The target was the putative bacterial mRNA interferase YoeB.

Target sequence: MYPIHLSKKAVKDIASLRKENPKYAAKLWDLILDIFKHPFTGIGEPEALKGDLRGWWSRRITQKHRLVYRIKNEVLEIASCYGHYGDK

Starting antibody Fv, numbered sequentially along each chain: VH: EVHLVESGGALVKPGGSLKLSCAASGFTFSDYWMSWVRQTPDKRLEWVATISDDGDWIYYPDSVKGQFTISRDNAKNTLYLQMSSLKSEDTAMYYCSIRLRLPKKYWGQGTSVTVSS VL: DVLMTQTPLSLPVSLGDQASISCKSSQSFDDLGPFAWLEWYLQKPGQSPKLLVYKISNLASGVPDRFSGSGSGTDFTLKISRVEAEDLGTYYCFQWVANKGAFGGGTKLEIK

This is the structural model for those sequences.
């Protein structure tokens, strides 16, 4: 178990997930607990990101929403969890 | 060996400004988040700022937001705290702190700031 | 911002006594899920604070097993089963949640 640091976007994204559907926030919590067990495998189709997001990972919350995270020096950093990282 | 040394504490008048420094050694400074914590004369501890390893993620409590600015220079292995519009309640010992790997947490020895007429 | 209420403010003991220190969070850890993080620190006179307990109940390196942390919801406890002279000082709880930190007000553990 690691302390969690959130980007400013991630804080807003958590609120947006809860407002849209409380079950999405519950899925986010399940994904985070699974990350603590297996950081790079497990539920939500974990995928290493490329390009500008090199060093970050994603897991699926829904068809539309992705958790973007990394573990660095025993800290879980969450960059975003609303929408898809490939959308402009 | 991890070593954190704060400096720049002084006696200042209300409304004044002050910039604190924290010199770091013994670890790869640019890989870690860092924080400022203060201890008031009544011995209460207050978190006052946190900054990410690359400087992009910055957080303050509401009590000092807009008054304090945390920054870092990774080329110099130095953390800063710019303080403005200082008030008597900002009188404290100011520490920099870091979490490396669990359970390793380090604090400097602190630098003293006194805000008095 | 989250408030941490720590009691007692002063805890006089005799060596060998059991000591118990309480922290109460203004926000339940049940509502925070995996985002909840709680630590305990000891500050000896003339020194910087040192980590004793992380993630509610895990002892930091070199901390003797007479220390134990526990709690859930809003209520957290640090216990010392047999107080020794080296345990004297001021204890603080610390919560980190949603990029914000809050310390408890402190508990001075001192000889009667």
């Amino acid at each position: 178990m690691y302390p969690i640091h959130l980007s400013k976007k991630a804080v807003k994204d958590i609120a947006s997930l809860r407002k849209e559907n409380p079950k999405y926030a519950a899925k986010l919590w399940d994904l985070i607990l699974d990350i603590f067990k297996h950081p790079f495998t497990g539920i939500g189709e974990p995928e290493a990101l490329k390009g500008d997001l090199r060093g970050w990972w994603s897991r699926r919350i829904t068809q539309k929403h992705r958790l973007v995270y990394r573990i660095k020096n025993e800290v879980l950093e969450i960059a975003s969890c609303y929408g898809h990282y490939g959308d402009k | 060996e991890v070593h954190l040394v704060e400096s720049g504490g002084a006696l200042v008048k209300p409304g004044g400004s002050l910039k604190l420094s924290c010199a770091a050694s013994g670890f790869t400074f640019s890989d870690y988040w860092m924080s400022w914590v203060r201890q008031t004369p009544d011995k209460r501890l207050e978190w006052v700022a946190t900054i990410s390893d690359d400087g992009d993620w910055i957080y303050y409590p509401d009590s000092v937001k807009g008054q304090f600015t945390i920054s870092r220079d990774n080329a110099k292995n130095t953390l800063y705290l710019q303080m403005s519009s200082l008030k008597s309640e900002d009188t404290a010992m100011y520490y920099c702190s870091i979490r490396l790997r669990l359970p390793k947490k380090y604090w400097g020895q602190g630098t003293s700031v006194t805000v008095s007429s | 911002d989250v408030l941490m209420t720590q009691t007692p403010l002063s805890l006089p003991v005799s060596l060998g006594d059991q000591a118990s220190i309480s922290c109460k969070s203004s926000q339940s850890f049940d509502d925070l899920g995996p985002f909840a993080w709680l630590e305990w620190y000891l500050q000896k006179p003339g020194q910087s604070p040192k980590l004793l307990v992380y993630k509610i109940s895990n002892l930091a390196s070199g901390v003797p097993d007479r220390f134990s942390g526990s709690g859930s919801g809003t209520d957290f406890t640090l216990k010392i089963s047999r107080v020794e002279a080296e345990d004297l000082g001021t204890y603080y709880c610390f919560q980190w949640v949603a990029n914000k930190g809050a310390f408890g007000g402190g508990t001075k553990l001192e000889i009667k």

All structures and binding effects described here were predicted by a model, and none was measured in an experiment.

## Design 1: heavy R99S, light L32V/F35L

Heavy R99 grazed target P3, and light L32 grazed target W29. Light F35 lay against the target's hydrophobic I4, L6, I14, W29 and I32. Predicted affinity was much lower than for the starting antibody, which remained the template.

Light L35 no longer reached target I14 or I32, and heavy S99 made no lasting contact. The antibody also shifted, losing hydrogen bonds to target N73 and E77. Smaller side chains may have loosened the fit, though none was tested separately.

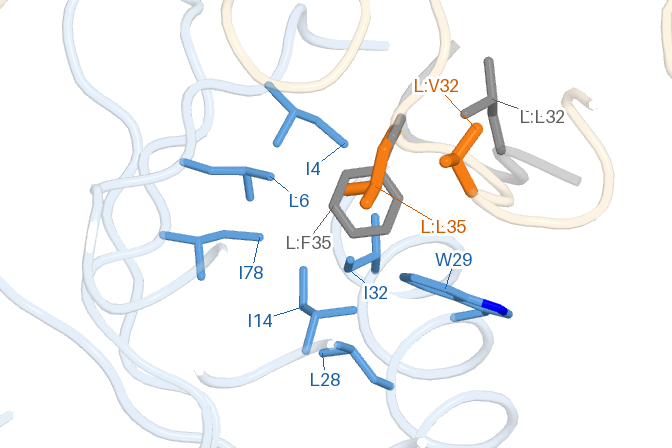
Light F35L and L32V near target I4, I14, W29 and I32, with old side chains gray, new ones orange and target residues blue. The close-ups each come from a single predicted structure, whose polar contacts are dashed; only those that persist from model to model count as bonds in the text.

## Design 2: heavy L100G/L102W, light G33V

Heavy L100 brushed target N73, the heavy L102 backbone hydrogen-bonded to target E74, and light G33 brushed target W29. These substitutions were expected to reduce affinity sharply and were dropped.

No reliable complex emerged. Moving glycine and bulk around may have reshaped the loops.

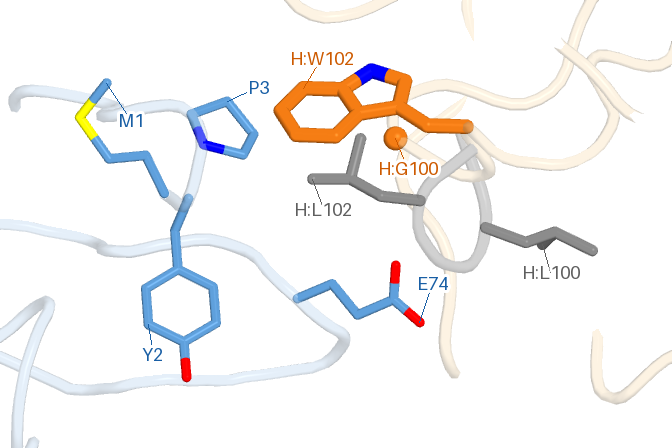
Heavy L102W and L100G near target M1, Y2, P3 and E74.

## Design 3: heavy W57Y

Heavy W57, in CDR-H2, rested on target H5, L6, S7, W56 and E77. With tyrosine there, predicted affinity fell steeply, and the template kept tryptophan.

The binding geometry became uncertain. A single ring probably could not cover the surface spanned by the broad indole.

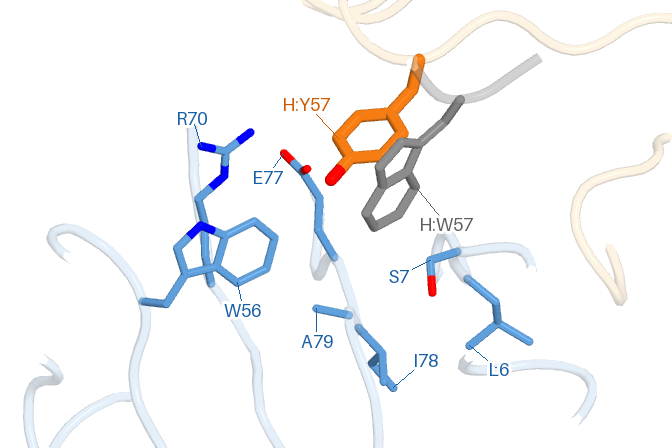
Heavy W57Y near target L6, S7, W56 and E77.

## Design 4: heavy W33H/D53Y, light G33L

Heavy W33 packed against target H5 and E77, hydrogen-bonding to the latter. Heavy D53 formed a salt bridge with target K72 but lay near the like-charged E77, while light G33 only skimmed target W29. Predicted affinity was higher, and this design became the template.

Heavy H33 hydrogen-bonded to target H5 and E77, while heavy Y53 bonded to target R70 and leaned on K72. Light L33 reached target I4, I14, L28 and I32, and the light D30 backbone gained a hydrogen bond to target R18. Added hydrophobic burial and relief of charge repulsion were both plausible contributors.

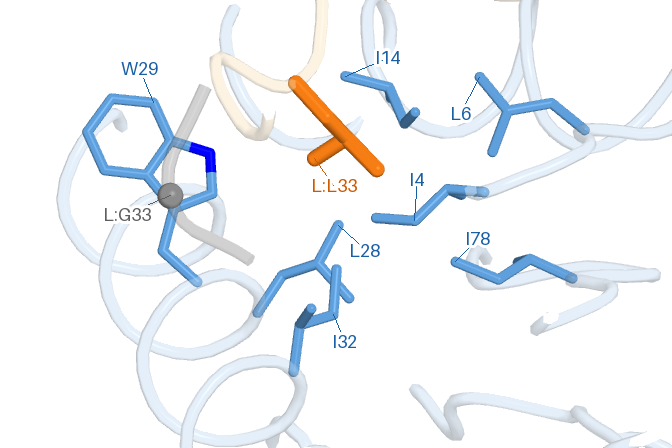
Light G33L near target I4, I14, L28 and I32, with the two binders superposed.

## Design 5: light L33I/F35Y/W37K

In CDR-L1, light L33 and F35 covered the hydrophobic patch around target I4 and I32, and light W37 lay on target M1, Y2 and P3. The combination was expected to reduce affinity greatly, so the template stayed.

The model could not place the antibody with confidence. A hydroxyl and a charge may have been poorly suited to these largely nonpolar contacts.

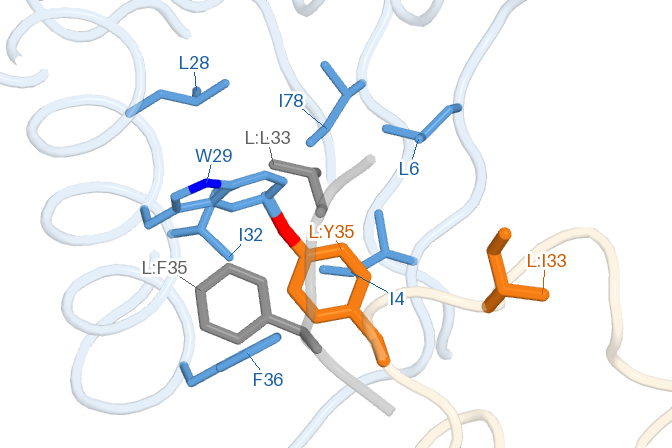
Light F35Y and L33I near target I4, W29, I32 and F36.

## Design 6: heavy Y53D, light L32F/A98F

Heavy Y53 engaged target R70 and K72, light L32 touched target I14, and light A98 had no consistent partner. These substitutions were expected to enhance affinity, and all entered the template.

Light F32 packed against target I14 and W29, and light F98 reached target L6 and V11. Heavy D53 regained its salt bridge to target K72. Light D31 paired with target R18 and heavy R99 bonded to the target E74 backbone, although light D30 lost its bond and light L33 left target I14 and L28. The new rings probably buried more hydrophobic surface, but their contributions were not isolated.

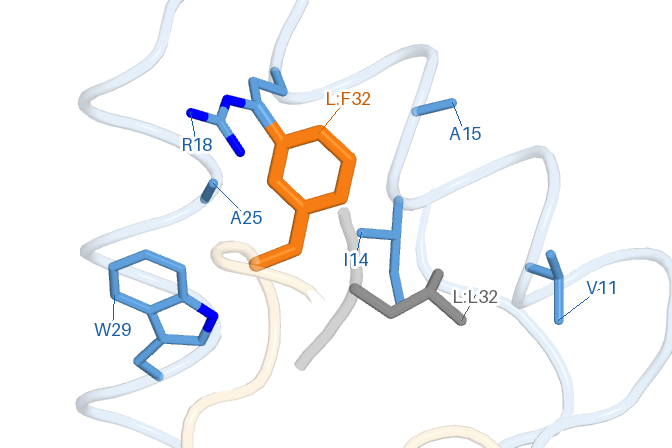
Light L32F near target V11, I14, R18 and W29.

## Design 7: heavy Y59F/L100Y, light F35L

Heavy Y59 touched target H5 and hydrogen-bonded to the L6 backbone, while heavy L100 grazed target E74. Light F35 contacted target M1, I4, W29, I32, L33 and F36. Predicted affinity was about the same, and the template was retained.

Heavy F59 lost the hydrogen bond, but heavy Y100 made one to target H5 and packed on P3 and V75. Light L35 kept all but target M1. Gains and losses may have cancelled, and leucine appeared tolerable at light 35 in this setting.

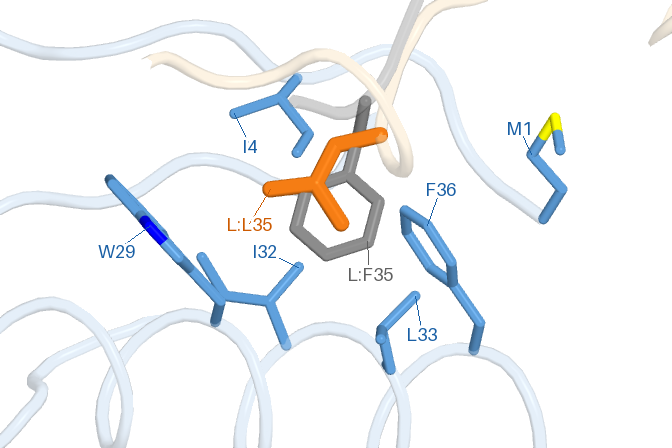
Light F35L near target I4, W29, I32, L33 and F36.

## Design 8: heavy H33F

Heavy H33, in CDR-H1, lay against target H5 and V75 and hydrogen-bonded to E77. Phenylalanine gave higher predicted affinity and was carried forward.

Heavy F33 packed on target H5 and E77 without a hydrogen bond. Heavy W57, Y59 and R101 added contacts with target A79, L6 and N73, respectively. The fit of the ring seemed to matter more than its polarity.

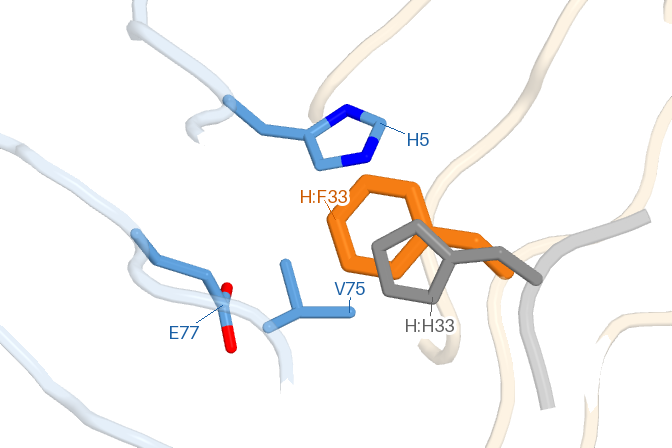
Heavy H33F near target H5, V75 and E77.

## Design 9: heavy R101S, light A36D/W96Q

Heavy R101 rested on target N73 and E74, and light A36 brushed target M1. Light W96 packed against target H5 and hydrogen-bonded to the I4 backbone. Predicted affinity dropped far below that of the template, which was kept.

No dependable binding geometry was found. Removing large contacting side chains was a plausible cause, though the added charge could also have interfered.

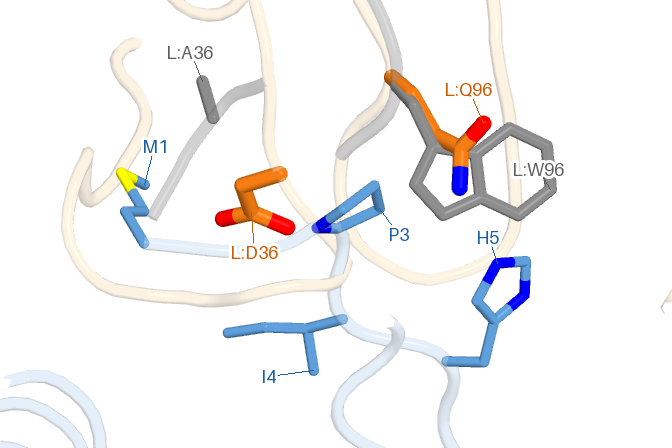
Light W96Q and A36D near target M1, P3, I4 and H5, overlaid on the template complex.

## Design 10: heavy W57F/P103Y, light N99I

Heavy W57 now spanned target H5, L6, S7, W56 and E77 through A79. Heavy P103 skimmed target E74, and light N99 hydrogen-bonded to the target L6 backbone. The set was expected to reduce affinity severely and was discarded.

The modelled complex was too uncertain to interpret. A smaller ring, the loss of proline's rigidity and isoleucine's lack of a polar group were all possible explanations.

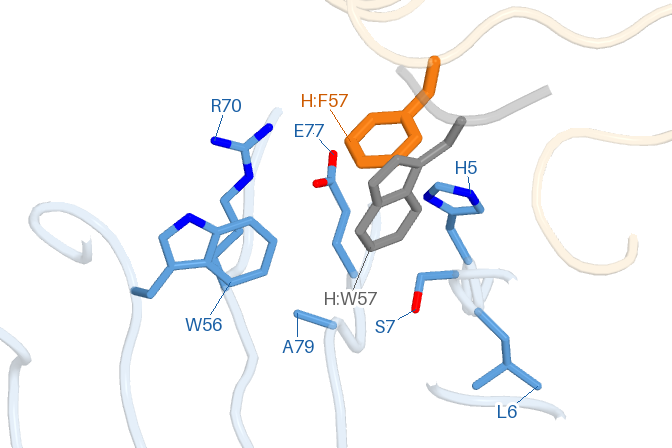
Heavy W57F near target H5, S7, W56 and E77.

## Design 11: heavy D31E

Heavy D31 formed a salt bridge with target K72, and its backbone hydrogen-bonded to target N73. Glutamate left predicted affinity essentially unchanged, so aspartate stayed.

Heavy E31 kept only the backbone bond, suggesting that the salt bridge contributed little.

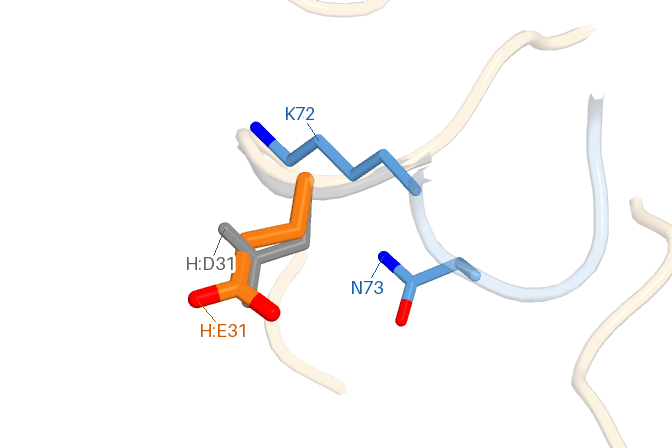
Heavy D31E near target K72 and N73.

## Design 12: heavy W57F

Here only heavy W57 was replaced, where it bridged the target's H5 to S7 stretch, W56 and the strand bearing E77. Predicted affinity was far lower, and the template stood.

Heavy F57 retained target L6, S7 and W56 but lost H5, E77, I78 and A79. A new salt bridge from heavy D54 to target R70 did not compensate. As with tyrosine, one ring appeared too small.

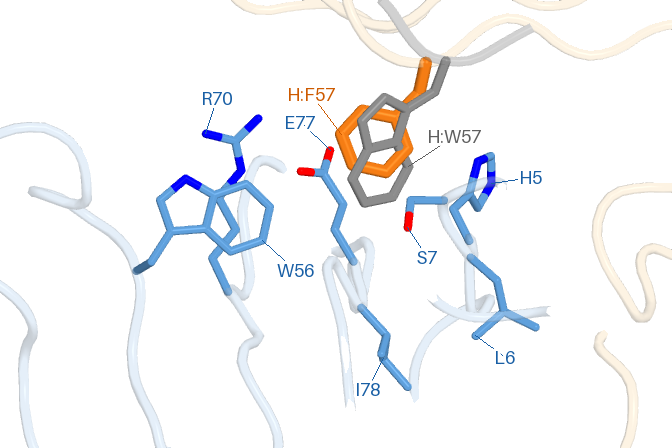
Heavy W57F near target H5, L6, W56, E77 and I78.

## Design 13: heavy R101H

Heavy R101, in CDR-H3, lay along the target loop at N73 and E74. Histidine was expected to reduce affinity and was not adopted.

Heavy H101 made no persistent contact, although heavy L102 now packed on target E74. Arginine's reach, and perhaps its charge beside a glutamate, seemed better suited to this loop.

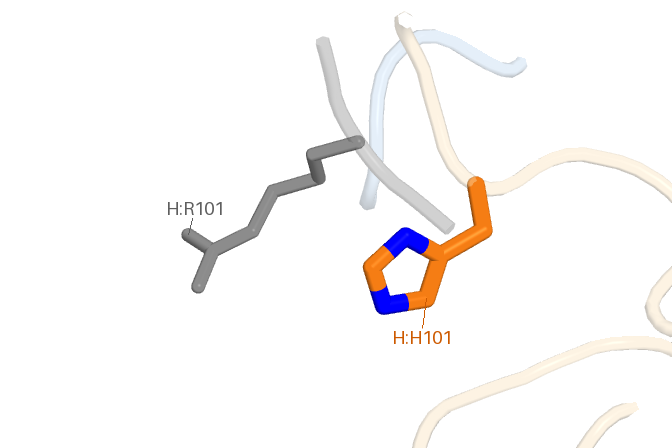
Heavy R101H with the two binders superposed and no target residue near enough to draw.

## Design 14: light D31S

Light D31 lay against target R18 and formed a salt bridge with it. Little change in affinity was predicted, and the template remained.

Light S31 only brushed target R18 and W29. The ion pair may have been worth little because water competes well for exposed charges.

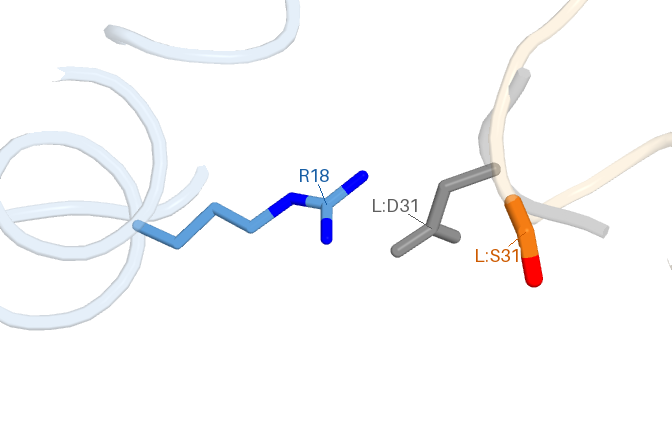
Light D31S beside target R18.

## Design 15: heavy Y32L, light D31S/F35W

Heavy Y32 touched target N73, light D31 paired with target R18, and light F35 sat against target I4, W29, I32, L33 and F36. Together these substitutions were expected to reduce affinity markedly, and none was kept.

Heavy L32 still touched target N73, but light W35 lost target L33 and F36, and light S31 lost the salt bridge. Since light D31S alone had been neutral, suspicion fell on the other substitutions, particularly the bulky indole.

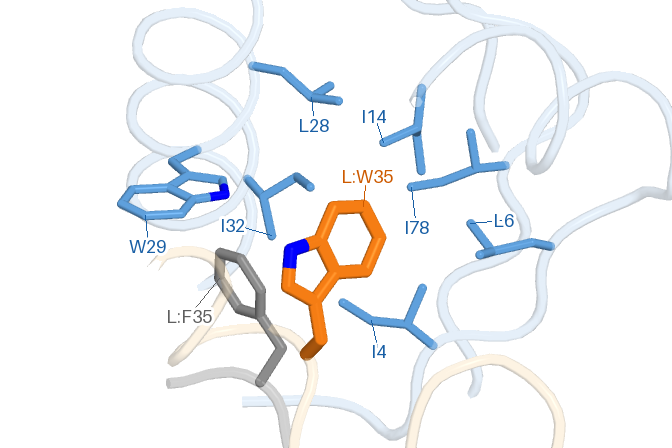
Light F35W near target I4, W29 and I32.

## Design 16: heavy D53L

Heavy D53 paired with target K72 while lying close to target E77. Leucine brought a much lower predicted affinity and was rejected.

The antibody had no well-defined placement. Aspartate and tyrosine had both appeared in designs with higher predicted affinity, so this position probably needed a polar group for target K72 or R70.

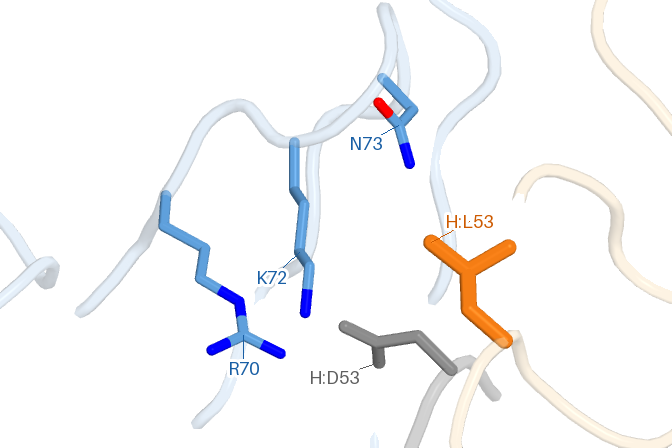
Heavy D53L near target R70, K72 and N73.

## What the predictions favored

Design 8 was the best overall, with far higher predicted affinity than the starting antibody. It carried heavy W33F and light L32F/G33L/A98F.

Final sequence: VH: EVHLVESGGALVKPGGSLKLSCAASGFTFSDYFMSWVRQTPDKRLEWVATISDDGDWIYYPDSVKGQFTISRDNAKNTLYLQMSSLKSEDTAMYYCSIRLRLPKKYWGQGTSVTVSS VL: DVLMTQTPLSLPVSLGDQASISCKSSQSFDDFLPFAWLEWYLQKPGQSPKLLVYKISNLASGVPDRFSGSGSGTDFTLKISRVEAEDLGTYYCFQWVFNKGAFGGGTKLEIK

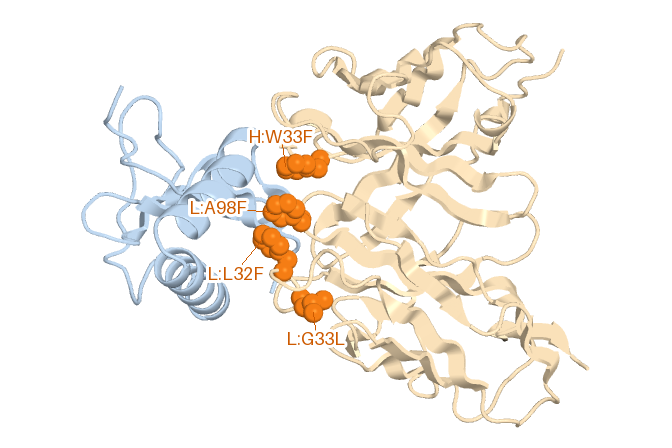
The final complex, with the target pale blue, the binder pale orange and side chains that differ from the start as orange spheres.

On the heavy chain, the predictions favored tryptophan at 57 across target H5, W56 and E77, and phenylalanine at 33 against target H5 and E77. They also favored a polar partner for target K72 or R70 at heavy 53, and a long arginine at heavy 101 beside target N73 and E74.

On the light chain, they favored hydrophobic coverage, with phenylalanines at 32, 35 and 98 meeting target I4, L6, V11, I14, W29, I32 and F36. Light L33, W37, W96 and N99 accompanied these, although none of these light positions was tested alone.

The salt bridges from heavy D31 and light D31 appeared dispensable. The clearest things to avoid were a smaller ring at heavy 57, leucine at heavy 53 and histidine at heavy 101. Combinations placing tyrosine or tryptophan at light 35 were also disfavored.